Researcher: The target is an SRPBCC family protein from Mumia.

Target sequence: MTHASTDSYLLEVSTELDASPRDVWELVSDLRRMPEWSPQTRKMLIRGPIGVGTRSLNVNKYGWKVWPTTSVVVRYEPQRAIAFRVPENGMVWTYELDDLGDGRTRLVERREAPRGSTPMSRMLVRRFLGGIEEFSEQIERDMAATLARMKSLVEQDA

Starting minibinder: NLEKLIIRFLRIFASFVDDRRPSGELSEEDLRDFKRELKSFLKPAKEAREDGGDDEEGREERELLRYVRRVLDFVSDYKEERRRRRR

Predicted complex (target, then binder):
């Protein structure tokens, strides 16, 4: 049927920035700053230089609740894309940059579960995070807020 | 009981993260304490794992233990890397 048959549990938002791909990349790829723009992220502890294989411990938040996840960077394409996978829930987070010319960039933020979410994570969301539908709606709002904040930060500094 | 284990883990994690430190920087003591707590959490769960069932709750418990172990491994490697950088 419809949404249950949508492969990968895809959520995607985008925005356009009055900034070059290089300027956008310098902010977006600096994953240690994630808490500055992501309402979902309280901290992101990162081991070593950022590139494919870089691991992190994420401190996530929803309302007053906090919990950890880990991640590993799986795409690192300067000025084009960075993505990381979260084994605990099966999600892959992707930030893609499209060069629009004239010093402008489109930034896409995508959240997908290519192999489906994990059973434990679904149970956690049901019991502690308001249920899957409500949590997914909050995630999409948080994704839009993240892009709006990134846009504000990049355009202020440009 | 799986829910009780999850709550114990989240309480360990909550004590590790302190709202009073918005910078995201964690002290060596915080990392050491968290590592100790995670090891303590995993020790009895490792023994129970060998006796765990094959039902859905048993599978979810093993998934939780793998999750906690991934967090512990990260913290251990993170601590080691910080020490190497201070030579």
């Amino acid at each position: 049927m419809t949404h249950a048959s949508t492969d990968s549990y895809l959520l995607e938002v985008s925005t356009e920035l009055d900034a070059s791909p290089r300027d956008v990349w310098e902010l977006v790829s600096d994953l240690r700053r994630m808490p500055e723009w992501s309402p979902q992220t309280r901290k992101m502890l990162i081991r070593g230089p950022i590139g494919v294989g870089t691991r992190s411990l994420n401190v996530n938040k929803y309302g007053w609740k906090v919990w950890p996840t880990t991640s590993v960077v799986v795409r690192y394409e300067p000025q084009r894309a960075i993505a990381f996978r979260v084994p605990e829930n099966g999600m892959v987070w992707t930030y893609e940059l499209d060069d629009l010319g004239d010093g402008r960039t489109r930034l896409v933020e995508r959240r997908e579960a290519p192999r489906g979410s994990t059973p434990m994570s679904r149970m956690l969301v049901r019991r502690f995070l308001g249920g899957i539908e409500e949590f997914s709606e909050q995630i999409e709002r948080d994704m839009a807020a993240t892009l709006a904040r990134m846009k504000s930060l990049v355009e202020q500094d440009a | 009981n799986l829910e009780k284990l999850i709550i114990r883990f989240l309480r360990i994690f909550a004590s590790f993260v302190d709202d009073r430190r918005p910078s995201g920087e964690l002290s060596e003591e915080d990392l050491r304490d968290f590592k100790r707590e995670l090891k303590s959490f995993l020790k009895p769960a490792k023994e129970a794992r060998e006796d765990g069932g094959d039902d859905e709750e048993g599978r979810e418990e093993r998934e939780l233990l793998r999750y906690v172990r991934r967090v512990l491994d990260f913290v251990s490697d993170y601590k080691e890397e910080r020490r190497r950088r201070r030579r």

Modeller: All structures and changes in binding here are computed predictions, not measurements.

Researcher: What does V17I/D19E/F74L do to the binder?

Modeller: It scores below the starting design, which remains the incumbent. I17 still touches target V59, and E19 keeps the salt bridge to target R42. In helix 3, F74 lay across the target's L45, R47, R55, S56 and L57, whereas leucine reaches only R55, L57 and T70. That broad strand surface probably suits a flat ring better.

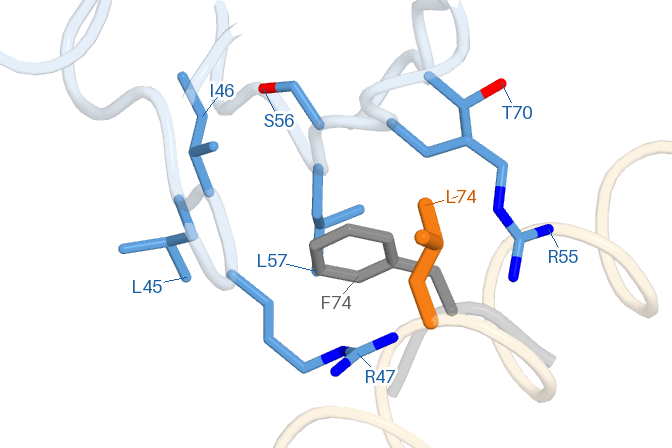
F74L near target L45, R47, R55 and L57, with the old side chain gray, the new one orange and target residues blue. Only one of the repeated predictions is pictured each time, with dashes for its possible hydrogen bonds; some don't hold up in repeat predictions, and the text doesn't count them.

Researcher: And L2A/D19G/E56A/Y67R?

Modeller: This mutant scores far below the incumbent, and its placement is too uncertain to read new contacts. Previously, L2 touched target M123, D19 paired with target R42, and Y67 lay against target P68, E88 and M120, hydrogen-bonding to P68's backbone. Disturbing several anchors together may be too much.

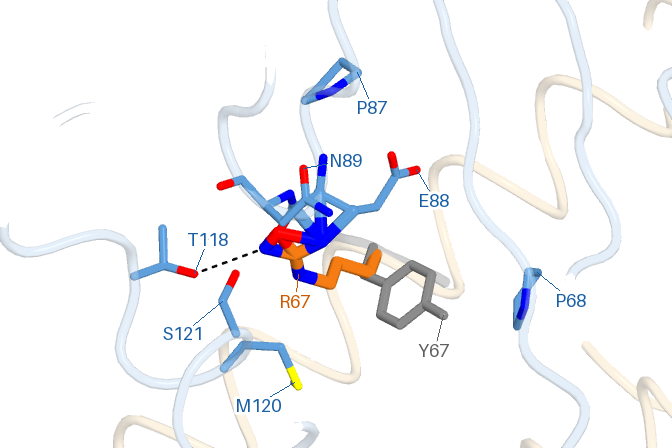
Y67R beside target P68, E88 and M120.

Researcher: What about I6V/V71A/E81D?

Modeller: The swaps are predicted to destabilize the complex. All three shorten side chains. In helix 1, V6 trades target L124 for F128. A71 touches target P68 instead of L57, and D81 loses glutamate's hold on target R47 and the G48 backbone. Binder Y67 also lets go of target P68, so the cost may be shared.

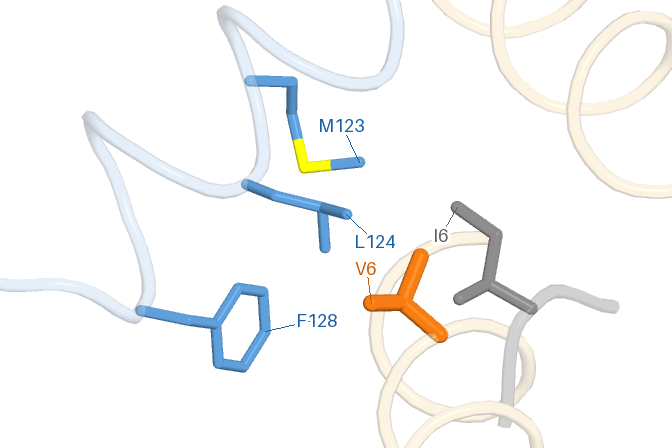
I6V beside target M123, L124 and F128.

Researcher: How does I7D/F13Y/E63Q fare?

Modeller: It scores far below the incumbent, with no reliable bound structure. I7 had rested on target F128, and F13 on target V59, V66, W67 and P68. Bringing a charge and a hydroxyl to these nonpolar surfaces could be costly, though E63Q also alters a hydrogen-bonding residue.

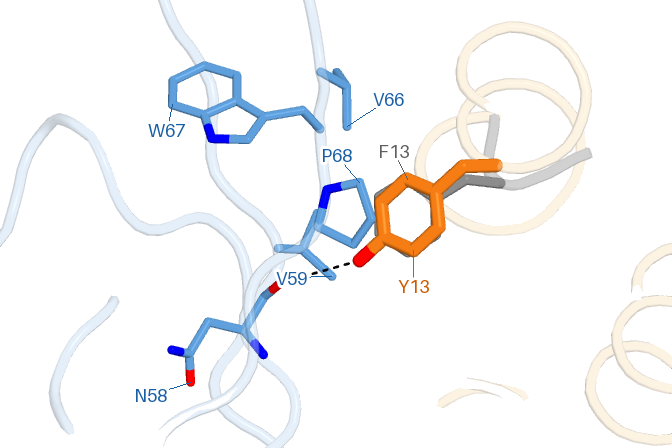
F13Y beside target V59, V66, W67 and P68.

Researcher: Take F13M/E63G/V71A.

Modeller: A large destabilization is predicted. M13 keeps only target P68 of the ring's four partners. G63 gives up hydrogen bonds to target T118 and M120, and A71 only grazes target L57. Packing thins in three places, so no single swap can be blamed.

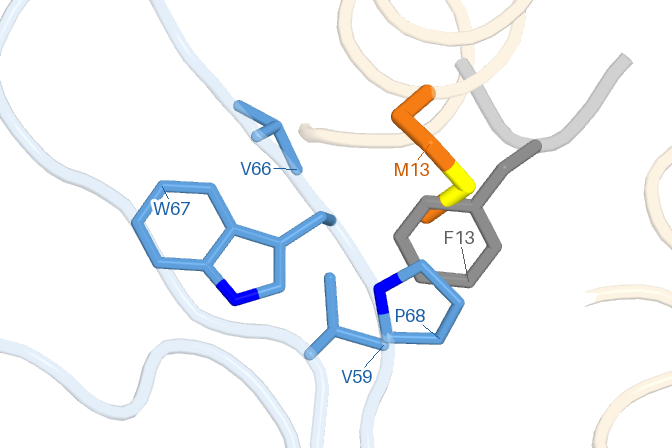
F13M near target V59, W67 and P68.

Researcher: What happens with I6K/F9M/E56K/E63L?

Modeller: It scores below the incumbent. The binder shifts, and its L10 and F13 both lose target W67. L63 finds nonpolar partners in target P119, M120 and M123, but K6 replaces hydrophobic packing on target M123 and L124 with a positive charge near target R127. Repulsion plausibly contributes.

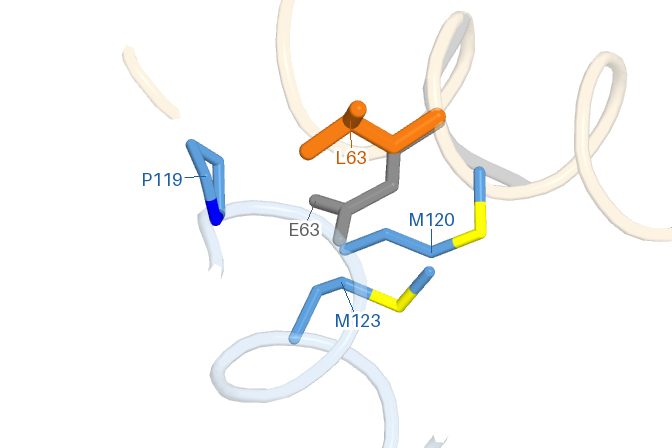
E63L near target P119, M120 and M123, with the old binder overlaid on the new pose.

Researcher: And F9L/L10F/E60Y?

Modeller: This one is predicted to stabilize the complex and becomes the incumbent. L9 moves from target P68 to W67. Where L10 touched only target W67, F10 also reaches K65 and F128. In helix 3, E60 merely brushed target P119, M120 and M123, while tyrosine rests on all three. Fuller coverage of these largely hydrophobic surfaces may explain the gain, though the swaps can't be separated.

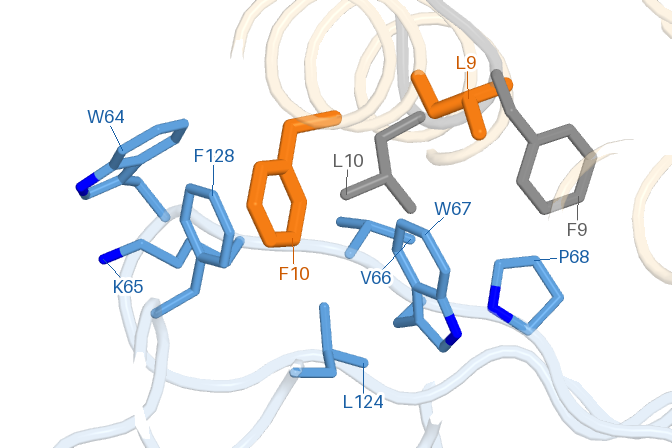
L10F and F9L near target K65, W67, P68 and F128.

Researcher: From there, what does L2A/Y67H/R70Y do?

Modeller: It scores level with the incumbent, which stays. A2 nearly leaves target M123. H67 keeps the hydrogen bond to target P68's backbone and adds one to E88, while Y70 exchanges arginine's salt bridge with target E88 for a hydrogen bond to R55. The new polar contacts may offset the losses.

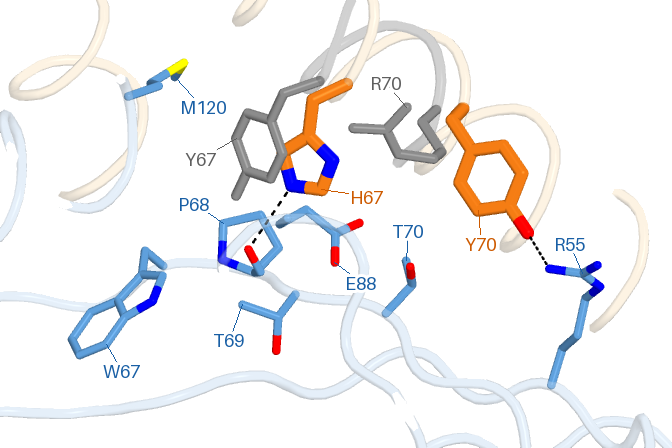
Y67H and R70Y near target R55, P68 and E88.

Researcher: What about E3D/F10L/S23R?

Modeller: No real change is predicted, so nothing carries forward. D3 forms a salt bridge with target R127, and R23, in the loop, reaches target P35 and E36. L10 keeps target K65 and W67 but loses F128. Either the ring at binder position 10 matters little or the additions compensate.

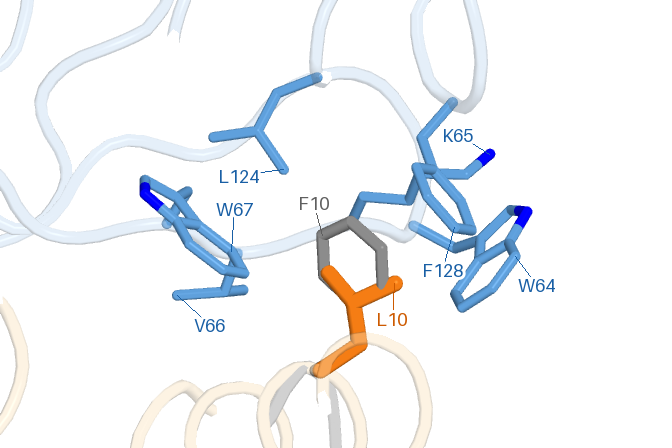
F10L beside target K65, W67 and F128.

Researcher: How about E3D/F13M/V17L/Y67M?

Modeller: It scores above the incumbent and replaces it. D3 pairs with target R127 while still touching F128. M13 keeps the ring's contacts with target V66, W67 and P68 and adds V59, and the longer L17 adds target K43 to R42 and V66. M67 lies on target P68 and E88 without tyrosine's hydrogen bond. Flexible nonpolar chains may fit these surfaces well, but F13M also appeared in a much poorer mutant, so its neighbors probably matter.

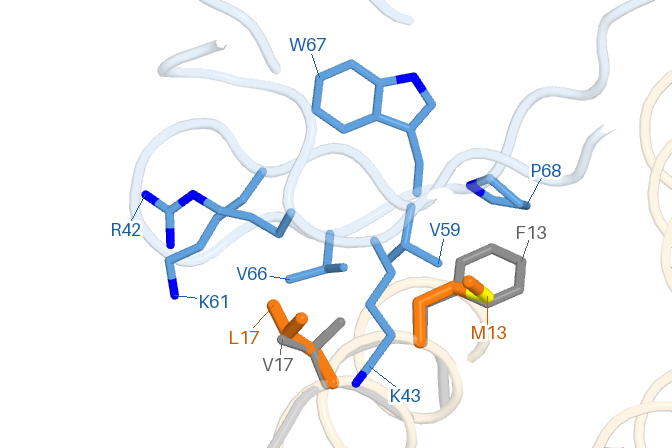
F13M and V17L near target R42, K43, V59, V66, W67 and P68.

Researcher: On that design, what does R21E/G24E/V71A change?

Modeller: The mutant scores about the same, and the incumbent stands. Loop positions 21 and 24, previously without lasting contacts, now make backbone hydrogen bonds with target K43. A71 keeps target P68 but loses L57, which binder F34 picks up. Alanine seems tolerable here.

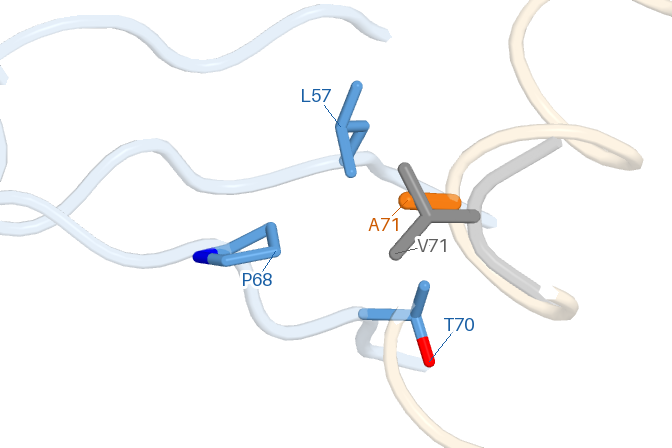
V71A beside target L57, P68 and T70.

Researcher: And Y60M/M67I/V71R/Y78W?

Modeller: These swaps are predicted to destabilize the complex severely. M60 keeps tyrosine's partners, but I67 leaves target P68 and E88 for M120. R71 abandons target L57 and P68 to pair with E88, and binder R70 loses that salt bridge. W78 gives up target L45 and I46 for R55 and S56. A long, charged chain at a small hydrophobic site may disrupt helix 3, as may the bulkier ring.

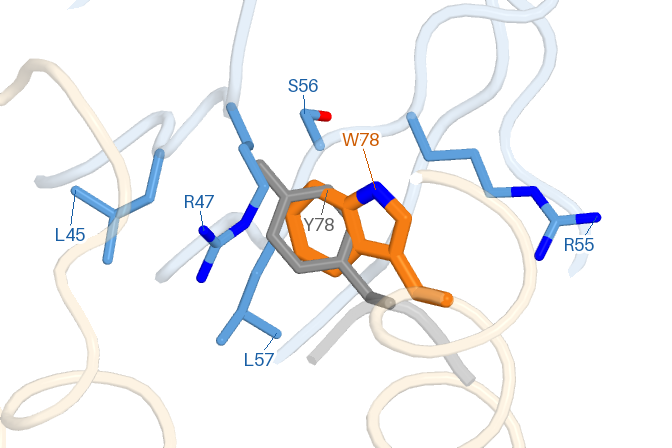
Y78W near target L45, R47, R55 and S56, with the old binder overlaid on the new pose.

Researcher: What of I7V/Y60F/E63G/V71A?

Modeller: It scores on a par with the incumbent and isn't kept. V7 loses target F128, G63 nearly loses target M120, and A71 loses target L57. F60 leaves target P119 but gains L124 and F128, perhaps making up for the smaller side chains.

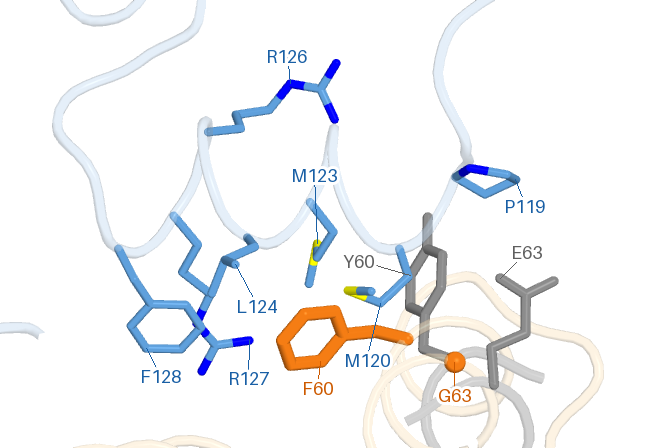
Y60F and E63G near target M120, M123, L124 and F128.

Researcher: And I7V/Y60F/D77E/E81D?

Modeller: Predicted stability is essentially unchanged, so the incumbent holds. V7 stays on target F128, and F60 touches target P119 and M123, again suggesting that tyrosine's hydroxyl is dispensable. E77 keeps the salt bridge to target R47, and D81 forms one too while losing the hydrogen bond to target G48. Either acid seems workable beside this arginine.

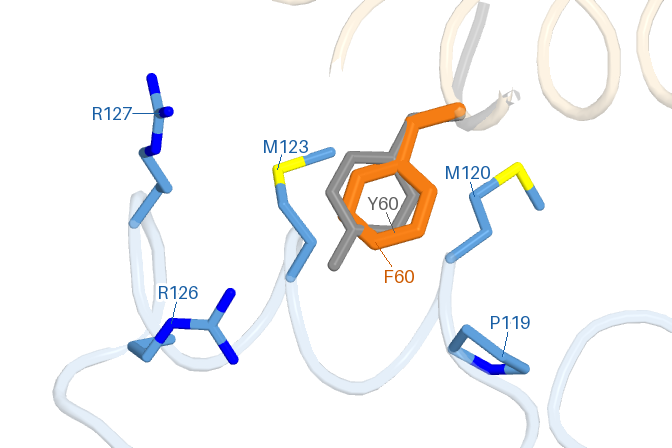
Y60F near target P119, M120 and M123.

Researcher: How does M13V/E57Y/F74N/D77E do?

Modeller: It scores far below the incumbent. The binder docks differently, with V13 on target L57, away from methionine's patch around W67. Y57 and E77 lack the former salt bridges to target R127 and R47. N74 hydrogen-bonds to target E88 instead of covering the strands. Shrinking two hydrophobic anchors probably helps dislodge the binder.

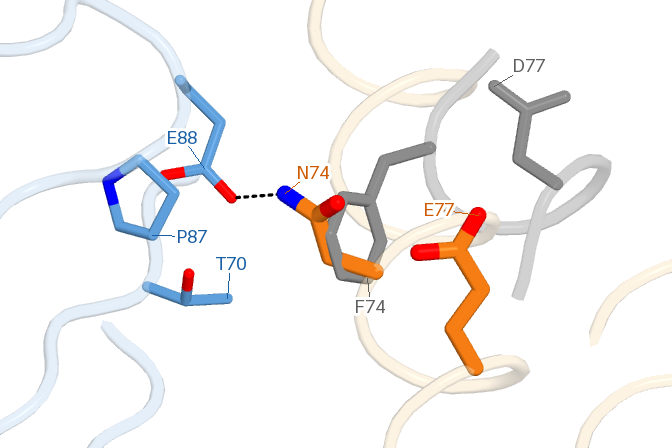
F74N and D77E with target T70, P87 and E88, the old binder overlaid on the new pose.

Researcher: Which design comes out best?

Modeller: The one combining F9L/L10F/E60Y with E3D/F13M/V17L/Y67M. It scores far above the start, with a confidently predicted interface.

Final sequence: NLDKLIIRLFRIMASFLDDRRPSGELSEEDLRDFKRELKSFLKPAKEAREDGGDDEEGRYERELLRMVRRVLDFVSDYKEERRRRRR

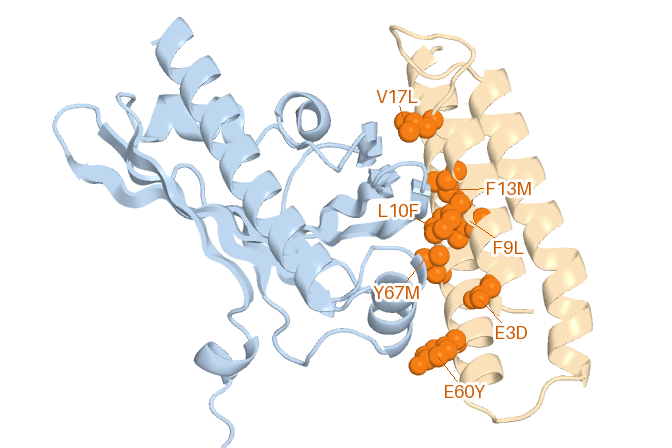
The final complex, with the target pale blue, the binder pale orange and side chains that differ from the start as orange spheres.

Researcher: What does this target want from a binder?

Modeller: The predictions favor broad hydrophobic coverage with acids at the edges, though every mutant combined swaps, so individual preferences are inferences.

On binder helix 1, positions 6 and 7 suit nonpolar chains against target M123, L124 and F128. Positions 9, 10, 13 and 17 suit sizeable hydrophobes along target V59, V66, W67 and P68, with leucine, phenylalanine, methionine and leucine in the best design.

On helix 3, the predictions favor an aromatic at 60 against target M120 and M123, and F74 and Y78 over the strands around target L45 and R47. Position 67, by target P68 and E88, accommodates methionine, tyrosine or histidine, while 71 takes valine or alanine. Acids at binder 3 and 57 complement target R127, and those at 77 and 81 complement target R47.

The swaps to avoid, going by the mutants that scored poorly, put charges at binder 6, 7 or 71, place a small side chain at 13, or remove the ring at 74.